Engineer: A phenylalanine at the very tip of the target chain sits in a site rich in aromatic and aliphatic side chains. The target is a creatinase N-terminal domain-containing protein from Brachyspira aalborgi, and the binder is a nanobody, numbered sequentially along its chain.

Target sequence: MLKITESKENKKFDYDNRIKRLRNLTKETILITKNENIFYLTGFKGTAGWLLIHNSKKYLLVDSRYFEQATKITHKTSVVLASNNYEGALFCIFILIEYF

Starting nanobody: QVQLVESGGGLVQAGGSLRLSCAASRRTAIINSMAWFRQAPGKEREFVAKIYWYNGRTTYGDSVKGRFTISRDKGKNTVYLQMDSLKPEDTAVYYCAAFAFARYYDLYLESDYWGQGTQVTVSS

Backbone model:
Amino acid sequence: MLKITESKENKKFDYDNRIKRLRNLTKETILITKNENIFYLTGFKGTAGWLLIHNSKKYLLVDSRYFEQATKITHKTSVVLASNNYEGALFCIFILIEYF
Amino acid sequence: QVQLVESGGGLVQAGGSLRLSCAASRRTAIINSMAWFRQAPGKEREFVAKIYWYNGRTTYGDSVKGRFTISRDKGKNTVYLQMDSLKPEDTAVYYCAAFAFARYYDLYLESDYWGQGTQVTVSS
Repeated sequence: MLKITESKENKKFDYDNRIKRLRNLTKETILITKNENIFYLTGFKGTAGWLLIHNSKKYLLVDSRYFEQATKITHKTSVVLASNNYEGALFCIFILIEYF
Repeated sequence: QVQLVESGGGLVQAGGSLRLSCAASRRTAIINSMAWFRQAPGKEREFVAKIYWYNGRTTYGDSVKGRFTISRDKGKNTVYLQMDSLKPEDTAVYYCAAFAFARYYDLYLESDYWGQGTQVTVSS
């Protein structure tokens, strides 16, 4: 039901170190909605998206306009097709990873 | 950042009913789920019921299934626990909990928030 694609390595920037630094600031599950922060952490340049960070895993929720692009440009990111229902997609991710 | 206020507790005879309410007083959070837990003296905190905020799906602890009903009013940011067929072993302090992303600078951080509890006492 939920479409998820894992992006491969992208070494344009040291995204792993950027995540490491964020994790040094907080261990909590993080939802990021500002485009600039999403670009900084993943390489995704689109104008709409949510980034969920759970432990060291990145889940980038995007709509159909960006799904294929995001899977090609991001670094080691689980790209999730949320379409126009971002809260529903977030809920489904939590169920899939047994977060609750 | 999320404040929870429980109400509706009290003393009731066995077989009776009570309705608990829990209002979340701030709306700047993305609520994932809300739940009720309870703790009787000398016992560990026990899961009672949970409701997922997005779709209203519910889960219940085995000891209350069929007797308690959790529900929500999204407009009032309030969760309810309808407790029917109450037994003396339901006597406990009932705690409301919310699992929510709350704003912290440019981020939303997921955390658990708890109320102060409301006493429910079921006499035999």

How do they meet?

Analyst: All structures and binding effects here are computed, and none has been tested experimentally. The binder's CDR3 makes backbone hydrogen bonds to target Thr29 and Leu31, along a strand and the loop before it. CDR2 lies against the helix carrying target Phe91, while CDR1 touches target Trp50 and the terminal Phe100.

Engineer: What happens with Tyr52Phe in CDR2 and Glu110Leu in CDR3?

Analyst: The pair brings a large predicted gain and becomes the incumbent, the design that further substitutions build on. Binder Leu110 keeps the backbone bond to target Thr29, gives up a hydrogen bond to target Tyr99 while still packing there, and reaches target Phe94. Binder Phe52 stays on target Phe91 but leaves Phe100. Leucine plausibly suits these aromatic surroundings better than charged glutamate, although neither substitution can be credited alone.

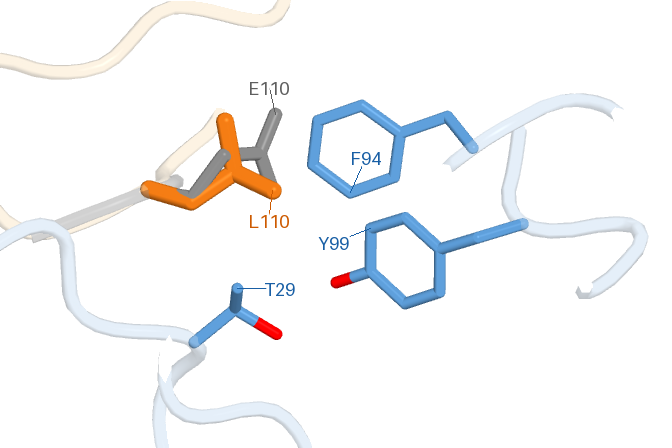
Glu110Leu beside target Thr29, Phe94 and Tyr99, with the old side chain gray, the new one orange and target residues blue. These views use one predicted model apiece and draw its polar contacts as dashes; some don't hold up in repeat predictions, and the text doesn't count them.

Engineer: And Asp112Ile, further along CDR3?

Analyst: It is predicted to be neutral, so the incumbent stays. Neither side chain makes lasting contact with the target, which may be why trading charge for hydrophobic bulk matters so little.

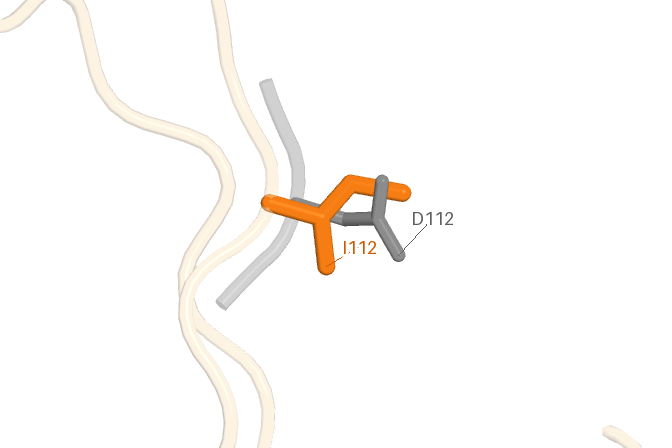
Asp112Ile, with no target residue near enough to be drawn.

Engineer: How about Tyr54Lys in CDR2 with Phe99Tyr in CDR3?

Analyst: That variant is computed to be strongly unfavorable. Binder Tyr54 hydrogen-bonds to target Asn85 and lies across Asn85, Glu87, Gly88 and Phe91, whereas lysine retains only Phe91. Binder position 99 also loses its hold on target Tyr99 and Phe100. A new hydrogen bond from binder Asp106 to target Asn37 apparently cannot compensate.

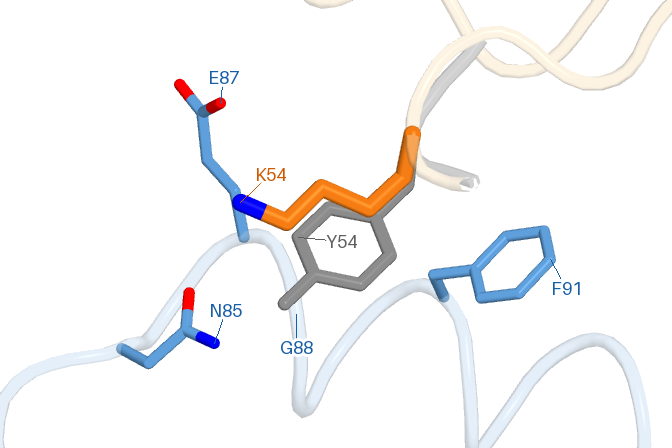
Tyr54Lys with target Asn85, Glu87, Gly88 and Phe91.

Engineer: What of Asn55Met in CDR2 together with Leu110Ser?

Analyst: The predicted loss is large. In the incumbent, binder Asn55 touches target Phe91, and Leu110 rests against target Thr29, Phe94 and Tyr99. The variant cannot be placed reliably on the target, so its contacts are unknown. Small, polar serine may leave the aromatic patch uncovered, but methionine could also contribute.

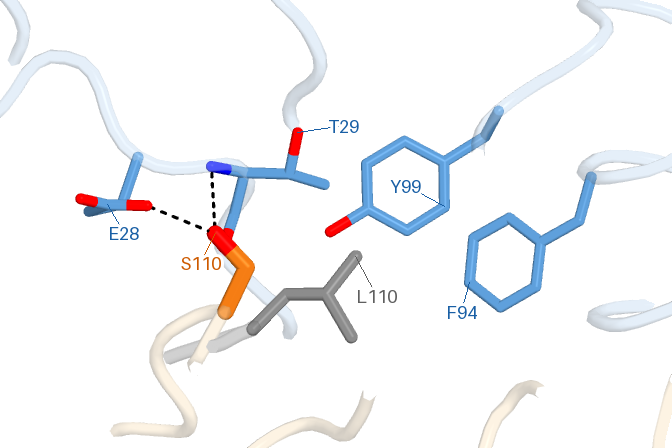
Leu110Ser with target Glu28, Thr29, Phe94 and Tyr99.

Engineer: What does Tyr54Leu do alone?

Analyst: It is predicted to be damaging. Leucine still meets target Glu87 and Gly88, but loses Phe91 and both the packing and the hydrogen bond at Asn85. Hydrophobic character alone seems insufficient where this loop meets the helix.

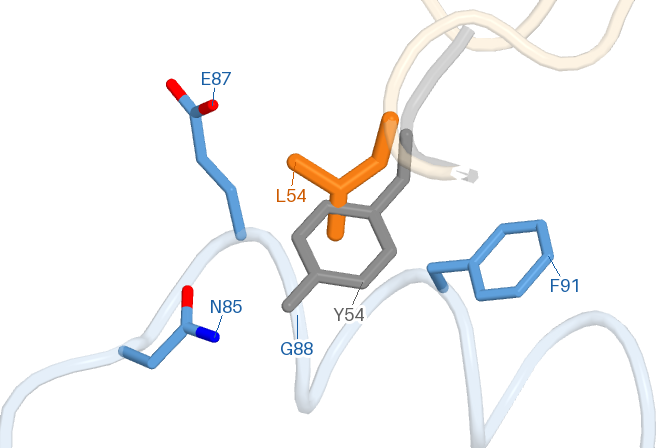
Tyr54Leu beside target Asn85, Glu87, Gly88 and Phe91.

Engineer: And Tyr54Met?

Analyst: This is computed to be unfavorable too, so tyrosine stays. Methionine keeps target Phe91 but misses Asn85, Glu87 and Gly88. Each replacement covers only part of tyrosine's footprint, suggesting that a broad ring with a polar tip serves the helix and loop together.

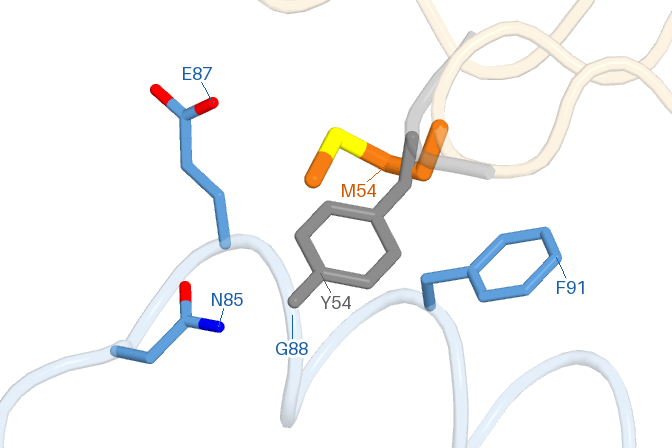
Tyr54Met near target Asn85, Glu87, Gly88 and Phe91.

Engineer: How does Asn32Leu in CDR1 fare?

Analyst: It is predicted to be helpful and gives the new incumbent. Binder Asn32 by now touches target Phe94, and leucine reaches both Phe94 and Phe100. A nonpolar side chain probably fits against those rings better than an amide that needs hydrogen-bond partners. Meanwhile, contact with target Ile30 passes from binder Leu109 to binder Phe101.

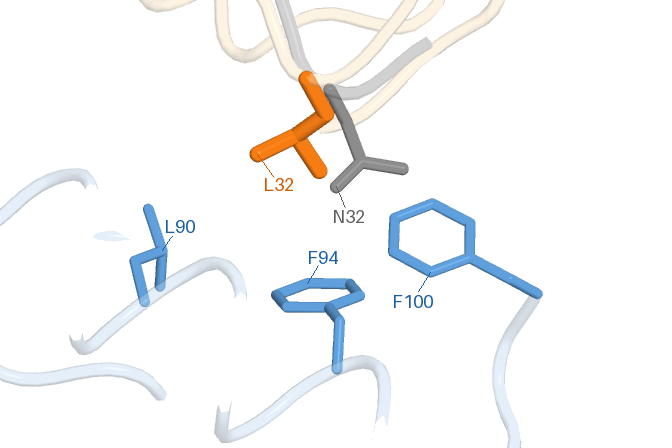
Asn32Leu with target Leu90, Phe94 and Phe100.

Engineer: What about Leu32Ile with Phe101Ile in CDR3?

Analyst: Together they are predicted to be severely damaging, and no dependable bound arrangement emerges. In the incumbent, binder Leu32 meets target Phe94 and Phe100, while binder Phe101 nestles among target Thr29, Ile30, Leu31, Leu52, Leu90 and Phe94. Shorter, beta-branched isoleucine may underfill that pocket between strands and helix, though the two effects cannot be separated.

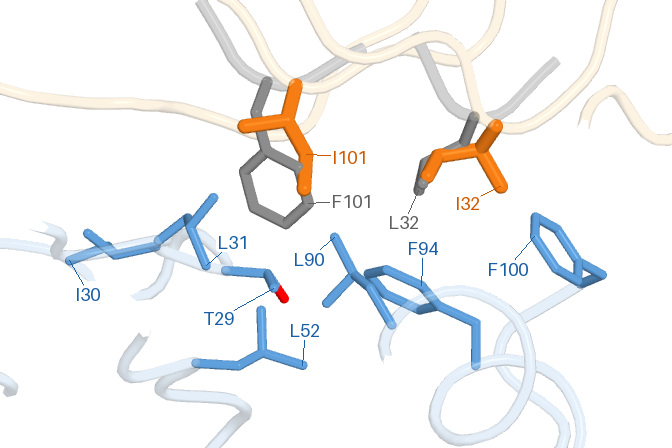
Phe101Ile and Leu32Ile with target Thr29, Ile30, Leu31, Leu52, Leu90, Phe94 and Phe100.

Engineer: And Phe99Ala with Leu107Phe, both in CDR3?

Analyst: These are computed to be favorable, and both enter the incumbent. Binder Phe107 covers target Ile30 and Ile32 as leucine does, and binder Leu109 regains target Ile30. Binder Ala99 only grazes target Tyr99, where phenylalanine packs against Tyr99 and Phe100. The larger ring at 107 may cover the strand better, or alanine may relieve crowding. The contacts do not settle it.

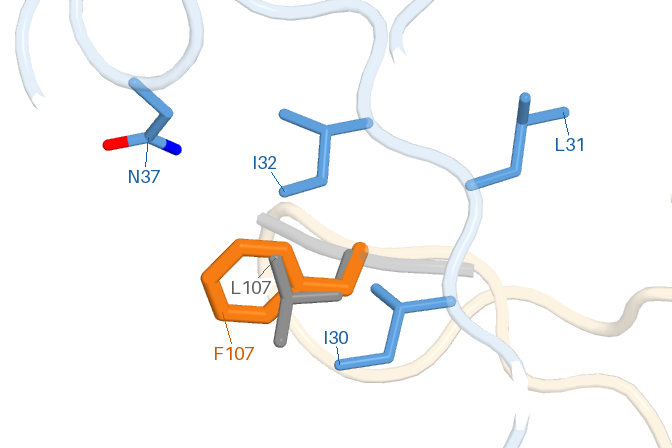
Leu107Phe with target Ile30, Leu31, Ile32 and Asn37.

Engineer: What does Phe101Tyr do?

Analyst: It causes a large predicted loss on its own, leaving the binder's placement uncertain. The only addition is a hydroxyl. The mostly nonpolar pocket around target Leu31, Leu52, Leu90 and Phe94 probably offers it too little room or no hydrogen-bond partner.

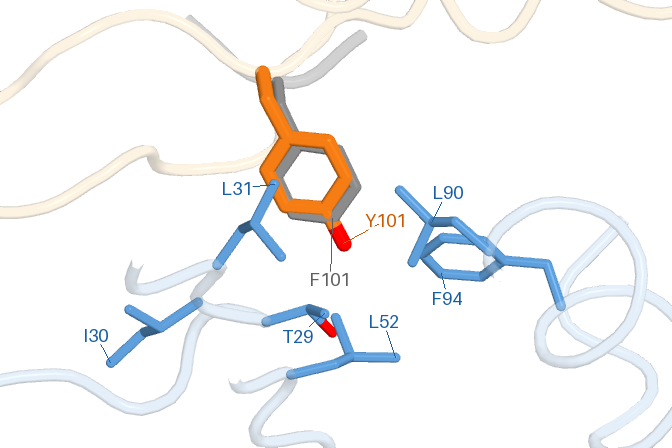
Phe101Tyr with target Thr29, Ile30, Leu31, Leu52, Leu90 and Phe94.

Engineer: How about Phe101Gln with Tyr108Phe, also in CDR3?

Analyst: This is computed to be highly unfavorable, again without a trustworthy complex to inspect. Binder Tyr108 bonds to target Leu31 through its backbone, which phenylalanine could in principle preserve. Polar glutamine in the hydrophobic pocket is the likelier cause, though this variant does not isolate it.

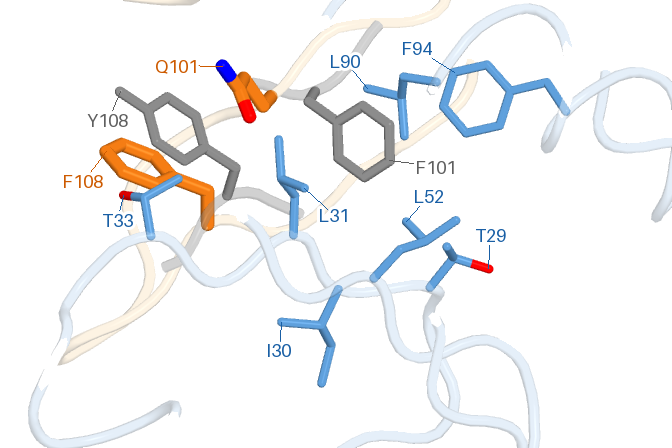
Phe101Gln and Tyr108Phe with target Thr29, Ile30, Leu31, Thr33, Leu52, Leu90 and Phe94.

Engineer: And Tyr108Met alone?

Analyst: It is predicted to be tolerated, with no clear change, so the incumbent keeps tyrosine. Methionine preserves both the backbone bond and the packing with target Leu31, and binder Ile30 picks up target Leu90. An aromatic ring appears dispensable at binder position 108.

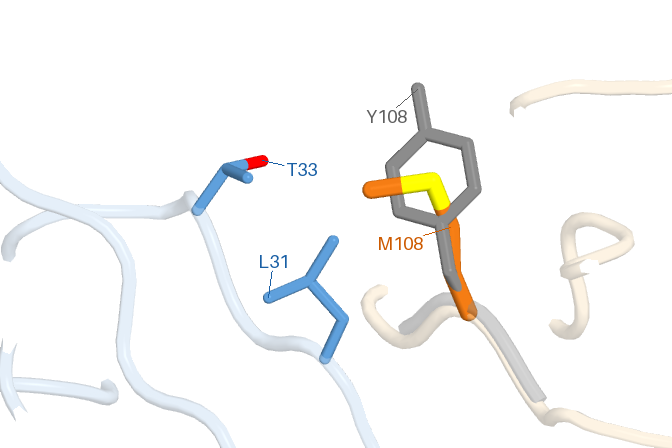
Tyr108Met beside target Leu31 and Thr33.

Engineer: What comes of Leu109Phe with Leu110Thr?

Analyst: A large predicted loss, which the contacts explain poorly. Binder Phe109 keeps target Glu28 and Ile30 and adds Thr26. Binder Thr110 retains leucine's partners and adds hydrogen bonds to target Tyr99 and the Thr29 backbone, while binder Tyr54 loses its packing against target Asn85. Burying a smaller, polar residue at 110 may be costly, but that is an inference from a paired change.

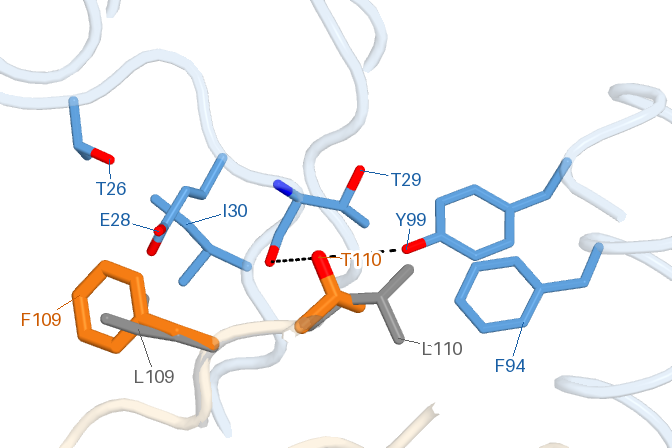
Leu110Thr and Leu109Phe with target Thr26, Glu28, Thr29, Ile30, Phe94 and Tyr99.

Engineer: What about Ile30Phe in the binder's CDR1 with Leu109Thr?

Analyst: The pair is predicted to be harmless but no improvement, and is not carried forward. Binder Phe30 keeps target Trp50 and adds Leu31. Binder Thr109 leaves target Ile30 and hydrogen-bonds to target Glu28, as binder Ser111 now does. Binder Tyr54 again loses its packing with target Asn85, so that alone is unlikely to explain the previous variant's loss.

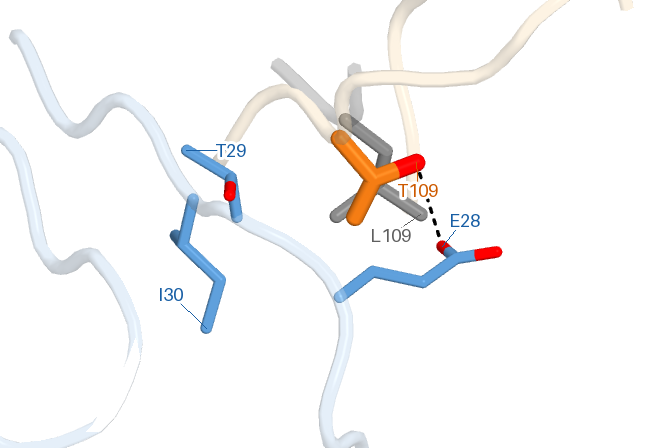
Leu109Thr with target Glu28, Thr29 and Ile30.

Engineer: How does Asp106Glu in CDR3 fare?

Analyst: Predicted binding is essentially unchanged, and aspartate stays. The longer glutamate exchanges the salt bridge and packing with target Lys34 for a hydrogen bond to target Asn37. Either polar arrangement seems acceptable.

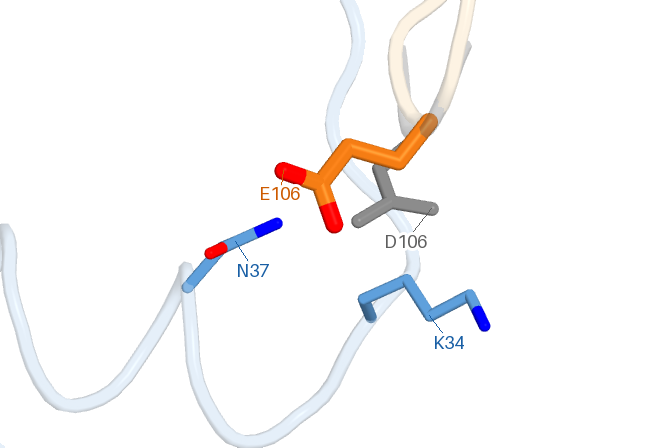
Asp106Glu with target Lys34 and Asn37.

Engineer: And Phe101Ile with Leu110Ile?

Analyst: They are predicted to be very damaging. Binder Ile101 has no stable contact with the pocket, and Ile110 keeps target Thr29 but loses Phe94 and Tyr99. The nanobody shifts, gaining contacts at target Phe94 and Glu28 while losing others at Trp50 and Phe100. Both substitutions remain hydrophobic, so shape and reach probably matter.

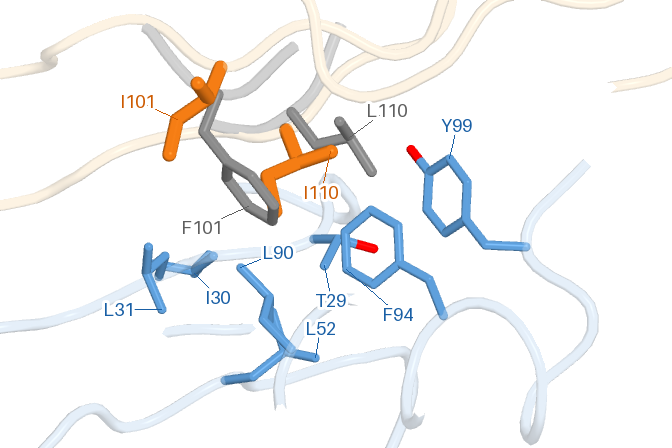
Leu110Ile and Phe101Ile with target Thr29, Ile30, Leu31, Leu52, Leu90, Phe94 and Tyr99.

Engineer: What about Leu32Asn with Ser33Leu in CDR1?

Analyst: The result is a large predicted loss. Binder Asn32 keeps target Phe94 but lets go of Phe100. Binder Leu33 packs against that terminal ring, which serine only brushes, yet binder Phe52, back in touch with it in the incumbent, loses it. The reversal undoes an earlier predicted gain, and leucine next door seems no substitute and may add harm of its own.

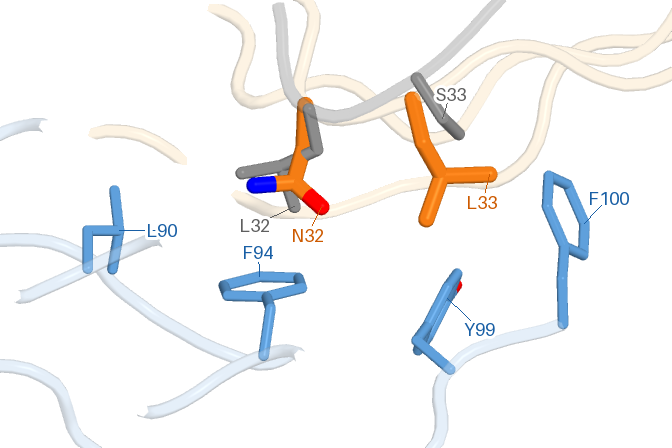
Leu32Asn and Ser33Leu with target Leu90, Phe94, Tyr99 and Phe100.

Engineer: Which design is best overall?

Analyst: The incumbent carrying Asn32Leu, Tyr52Phe, Phe99Ala, Leu107Phe and Glu110Leu. It shows a large predicted gain over the start, with a confidently modeled interface.

Final nanobody: QVQLVESGGGLVQAGGSLRLSCAASRRTAIILSMAWFRQAPGKEREFVAKIFWYNGRTTYGDSVKGRFTISRDKGKNTVYLQMDSLKPEDTAVYYCAAAAFARYYDFYLLSDYWGQGTQVTVSS

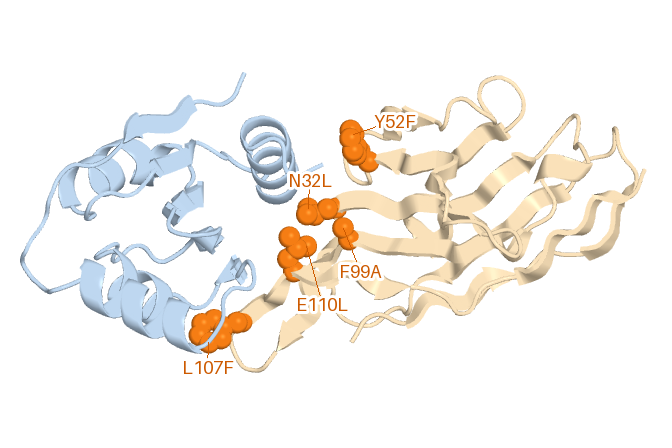
The whole final complex, with the target pale blue, the binder pale orange and side chains that differ from the start as orange spheres.

Engineer: So what does this target want from a binder?

Analyst: The predictions favor well-fitted hydrophobic side chains around a CDR3 whose backbone, at 108 and 110, pairs with target Leu31 and Thr29. On the binder, they favor phenylalanine at 101 for the pocket, leucine at 32 and 110 for the aromatic patch around target Phe94, and tyrosine at 54 to span target Asn85 and Phe91. Binder Phe52, Ala99 and Phe107 belong to favorable pairs, as does Leu110, so their individual contributions remain uncertain. Binder positions 106, 108 and 112 appear more forgiving.

The predictions argue against replacing binder Phe101, even with tyrosine, or removing the ring at 54. Every variant with serine, threonine or isoleucine at 110 is also computed to be unfavorable, though each carries another substitution. Extra hydrogen bonds are no assurance of a predicted gain.